A phenylalanine at the end of an exposed β-strand marks this site on a bacterial YbgC/FadM family acyl-CoA thioesterase.

Target sequence: MSTPPRTAIEFRVRYAETDQMGVVYHANYLVWCEMARTELIRQRGPSYAELERDGVLLAVADVSMRFHSPARYDDPIRAESWIEEIRSRTVTFAYEILRLEDPGNAAPERLVTAQTRLIALGHDTRPRKLPPELIHALENG

The starting design is a 70-residue minibinder: MLLIFIKVDDATLSIYLFEDKKGNYYLQAIVEKDGESYLRIKRVSDADIEEEFQKIAKEALKEFFELLRR

All structures here are predicted, and each effect comes from comparing computed interfaces, not from measurement.

The binder's fourth strand pairs with the target's strand: binder S37, L39, I41 and R43 form backbone hydrogen bonds with target F67, M65, V63 and A61, respectively. Each variant is built on, and compared with, the best design so far, called the template.

## Variant 1

With I30L in the binder's third strand and Y38F in its fourth, predicted binding is improved. I30 has no stable partner, whereas the leucine rests against target H26. Y38 only grazes target S64, M65 and R66, while the phenylalanine settles against R66. Binder S37 also gains a hydrogen bond to H26, and binder K42 leaves both target D62 and the like-charged R117. Closer nonpolar packing may explain the gain, though neither substitution is tested alone. Both are carried forward.

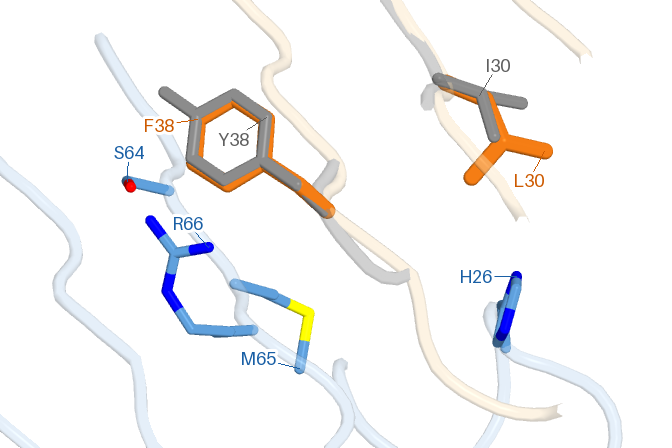
Y38F and I30L, with old side chains in gray, new ones in orange, and target H26, S64, M65 and R66 in blue. These views use one predicted model apiece and draw its polar contacts as dashes; the description keeps to bonds found in a majority of the models.

## Variant 2

Adding V8R, N24I and G35H improves predicted binding. Loop residue G35 only brushes target F67 and H68, but histidine supplies a ring that lies against target P70. On the third strand, I24 comes just within reach of target A59 and L121, while first-strand position 8 stays out of contact. Elsewhere, binder K22 gains a salt bridge to target E52, and binder Y26 meets target V60 and hydrogen-bonds to its backbone. The wider footprint plausibly helps, and all three substitutions join the template.

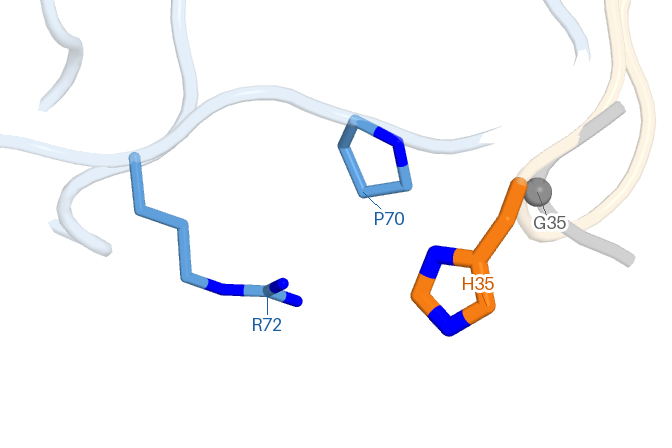
G35H beside target P70 and R72.

## Variant 3

Predicted binding is reduced by E36R and R43K, both on the fourth strand. Position 36 still skims target F67 and H68, and lysine keeps arginine's backbone bond and packing with target A61. The contacts do not explain the loss.

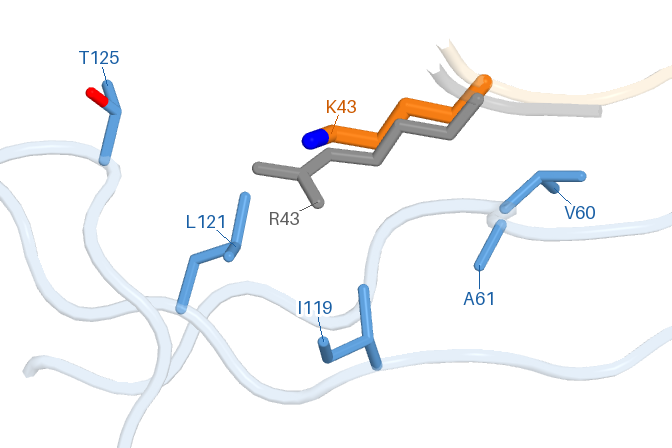
R43K with target V60, A61, I119 and L121.

## Variant 4

R43M alone gives improved predicted binding. Methionine makes the same backbone bond and side-chain contact with target A61 as arginine, so no new contact accounts for the gain. An uncharged, nonpolar chain may simply suit the surroundings of that alanine better. This variant becomes the template.

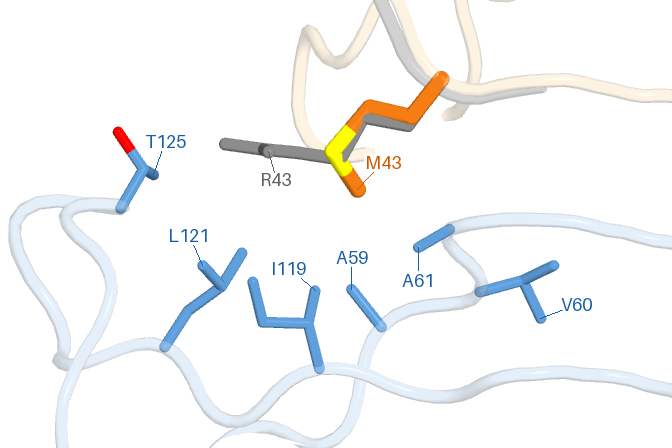
R43M with target A59, V60, A61, I119 and L121.

## Variant 5

When S37G is paired with R69N, predicted binding is sharply reduced. In the template, S37 hydrogen-bonds to target H26, pairs with the backbone of target F67 and nestles against that residue. Binder R69, in the helix, has no lasting contact. The variant cannot be placed reliably on the target, so its own contacts are unknown.

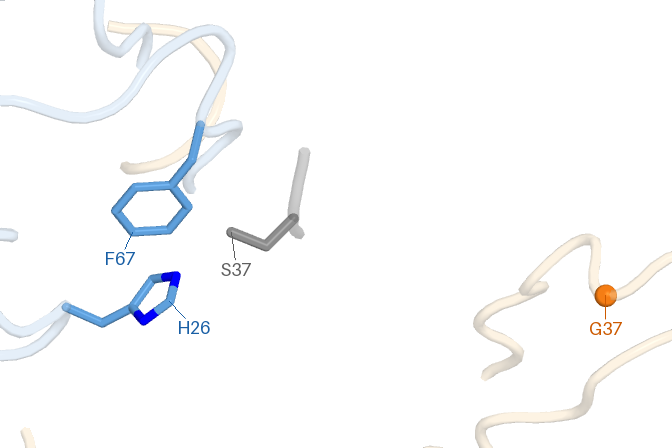
S37G near target H26 and F67, with the variant laid onto the template's pose.

## Variant 6

Y25P, Q28I and S37G together greatly reduce predicted binding. No dependable binding mode emerges. Binder Y25 and Q28 lie on the third strand without steady target contacts. Proline could disturb that strand, since it lacks a backbone NH, but its effect cannot be separated from the loss of the serine.

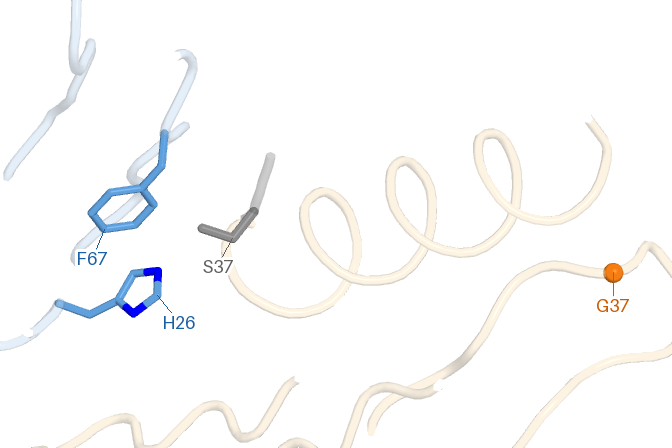
S37G superimposed on the template's pose, beside target H26 and F67.

## Variant 7

With S37G by itself, predicted binding is again greatly reduced. The binder's placement is uncertain, so this one substitution is enough to reproduce the previous two losses. Glycine can still form backbone hydrogen bonds, but it has no side chain to offer target H26 or F67, and its flexibility probably loosens the strand pairing.

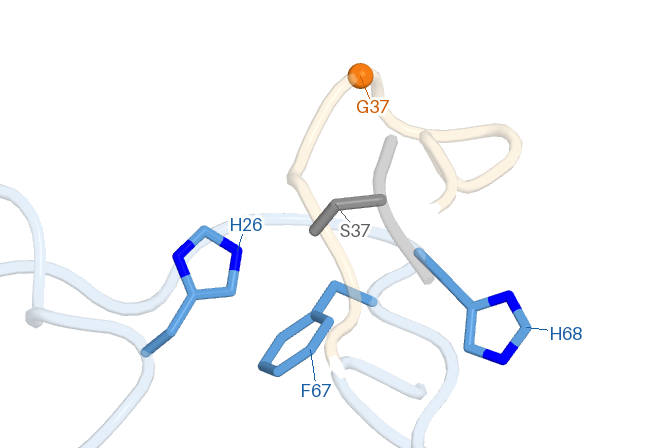
S37G overlaid on the template's pose, with target H26, F67 and H68.

## Variant 8

Combining K22Y with S37G leaves predicted binding strongly reduced. In the template, loop residue K22 leans on target L57. Without a trustworthy model of this complex, there is no telling whether tyrosine could do the same.

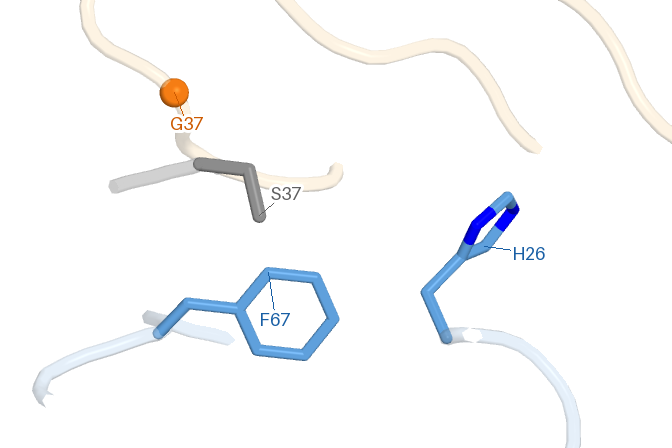
S37G with target H26 and F67.

## Variant 9

The substitutions K22R, H35G and R40N reduce predicted binding. R22 preserves the contact with target L57, but G35 gives up target P70. On the fourth strand, R40 forms a salt bridge with target D62, bonds to the backbone of V63 and lies against S64; the shorter asparagine only hydrogen-bonds to S64. Binder K42 takes over the salt bridge, though it now sits near the positive charge of target R117. The lost ring contact and this repulsion are both possible causes.

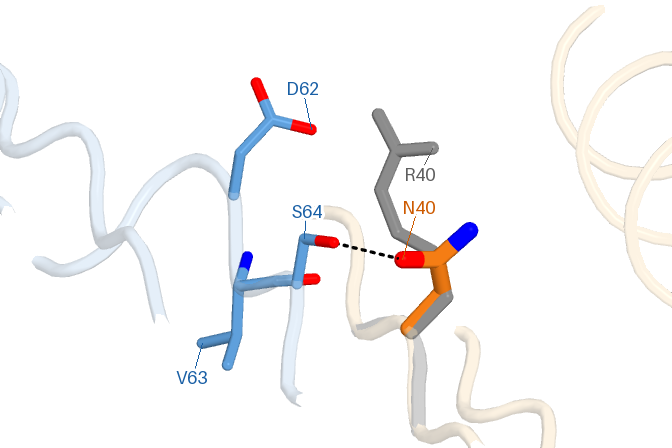
R40N opposite target D62, V63 and S64.

## Variant 10

Predicted binding is heavily reduced with L30F, I41S and E63T. Binder F30 still meets target H26. S41 keeps the backbone bond to target V63 but loses isoleucine's nonpolar packing, and T63, in the helix, cannot replace glutamate's salt bridge to target R66. Binder K22, Y26 and E32 also lose contacts with target L57, V60 and H26, respectively. A small polar residue facing a valine is a likely contributor, although the damage may be shared.

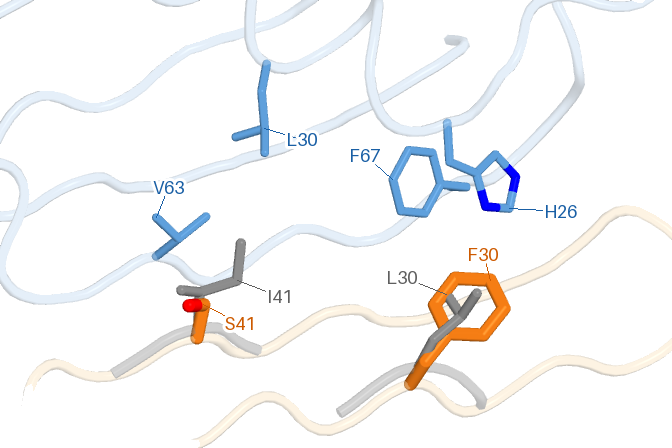
I41S and L30F among target H26, L30, V63 and F67.

## Variant 11

S37G plus E63L gives severely reduced predicted binding. The pair removes both the serine beside target H26 and the charge that pairs with target R66, and the modelled complex is unreliable. Since S37G alone has such an effect, little can be learned about the leucine.

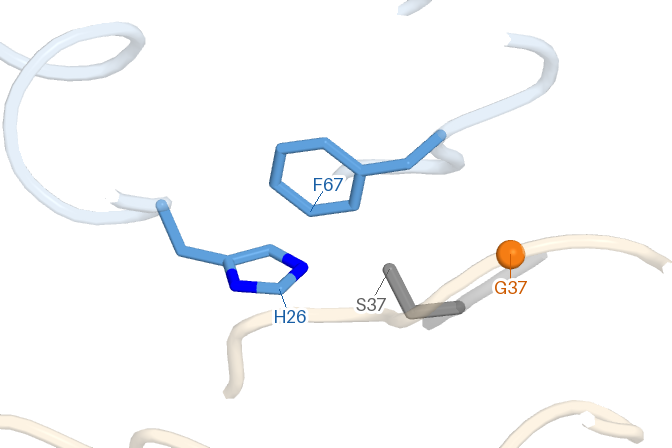
S37G placed in the template's pose, near target H26 and F67.

## Variant 12

With S37G and S45T, predicted binding is steeply reduced. Binder S45 sits in a loop with no regular target partner, and the variant finds no clear docking position. The glycine is the probable cause.

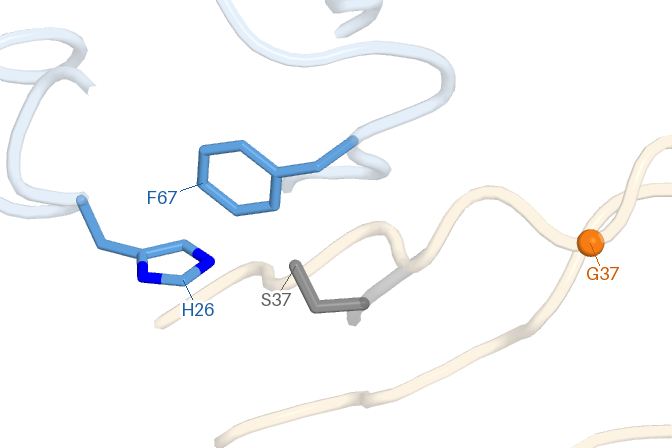
Target H26 and F67 around S37G, with the variant fitted to the template's pose.

## Variant 13

E32Q alongside S37G reduces predicted binding by a wide margin. Binder E32, on the third strand, touches target H26 in the template, so both substitutions alter that histidine's partners. The prediction is too uncertain to show glutamine's contacts, but it evidently does not make up for the missing serine.

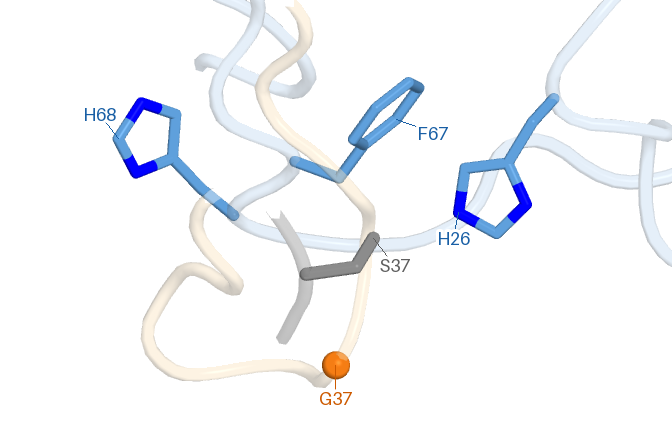
S37G mapped onto the template's pose, next to target H26, F67 and H68.

## Variant 14

The single substitution L39G greatly reduces predicted binding. Leucine reaches from the fourth strand into a hydrophobic patch formed by target L30, M65 and F67. Glycine retains the backbone bond to M65 but none of that packing, and a new contact between binder K42 and target D62 does not compensate. Backbone pairing alone appears insufficient here.

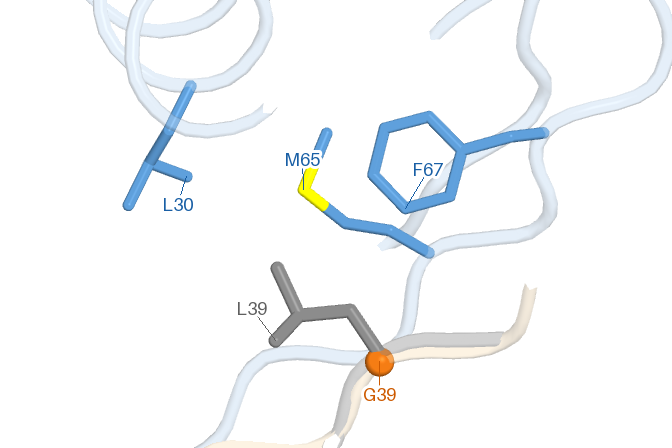
L39G facing target L30, M65 and F67.

## Variant 15

After R40L, predicted binding is essentially unchanged. Leucine still lies against target S64, while the salt bridge to D62 and the hydrogen bond to the V63 backbone disappear. Binder K42 pairs with D62 instead, which may offset the loss. The template keeps R40.

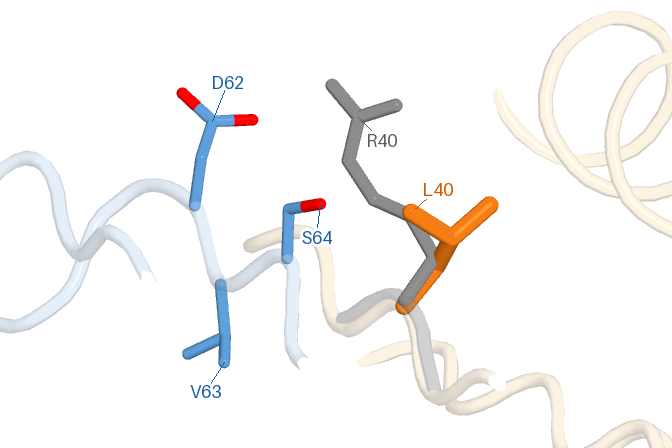
R40L across from target D62, V63 and S64.

## Variant 16

Introducing I24P, E32K and L39V sharply reduces predicted binding. P24 and K32 make no steady contacts, losing the light touch on target A59 and L121 and the packing against H26. V39 keeps its backbone bond, but its shorter side chain reaches only F67 of the hydrophobic patch. Binder K22, Y26 and L30 lose contacts too. A strand distorted by proline, a reversed charge and an underfilled patch could each contribute.

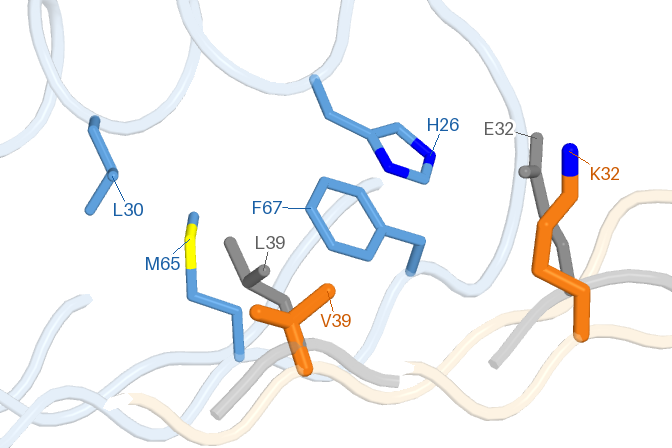
L39V and E32K with target H26, L30, M65 and F67.

## Variant 17

On its own, E63L reduces predicted binding. Glutamate reaches from the binder's helix to form a salt bridge with target R66, whereas leucine finds no stable partner. Binder R40 also loses its hydrogen bond to the backbone of target V63. A negative charge opposite R66 therefore seems useful, and E63 stays.

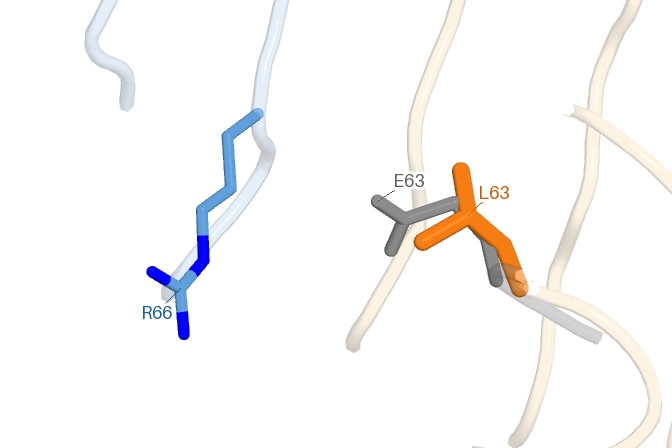
E63L near target R66.

## The final design

The best design is variant 4, which carries V8R, N24I, I30L, G35H, Y38F and R43M. Its predicted binding is greatly improved over the start, and its interface is modelled with confidence.

Final sequence: MLLIFIKRDDATLSIYLFEDKKGIYYLQALVEKDHESFLRIKMVSDADIEEEFQKIAKEALKEFFELLRR

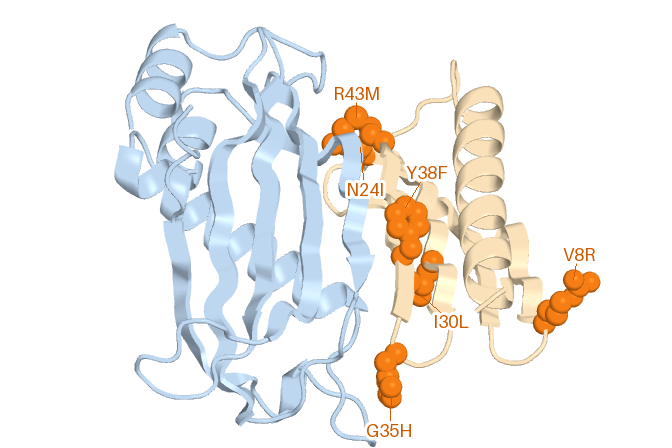
The final complex, with the target in pale blue, the binder in pale orange and side chains that differ from the start as orange spheres.

## What this target wants

The predictions favor a binder strand that pairs with target A61, V63, M65 and F67 and backs those hydrogen bonds with fitting side chains. Single substitutions give the clearest support: serine at binder position 37 beside target H26 and F67, leucine at 39 in the hydrophobic patch, methionine rather than arginine at 43, and glutamate at 63 opposite target R66. Position 40 accepts either arginine or leucine.

Combined substitutions suggest, less firmly, nonpolar residues at binder positions 30, 38 and 41, against target H26, R66 and V63, and a histidine at 35 against target P70. The predictions disfavor glycine at 37 or 39 above all, and also the loss of the acid at 63. Prolines in the third strand and smaller side chains such as V39 or S41 are suspect, though they appear only alongside other changes.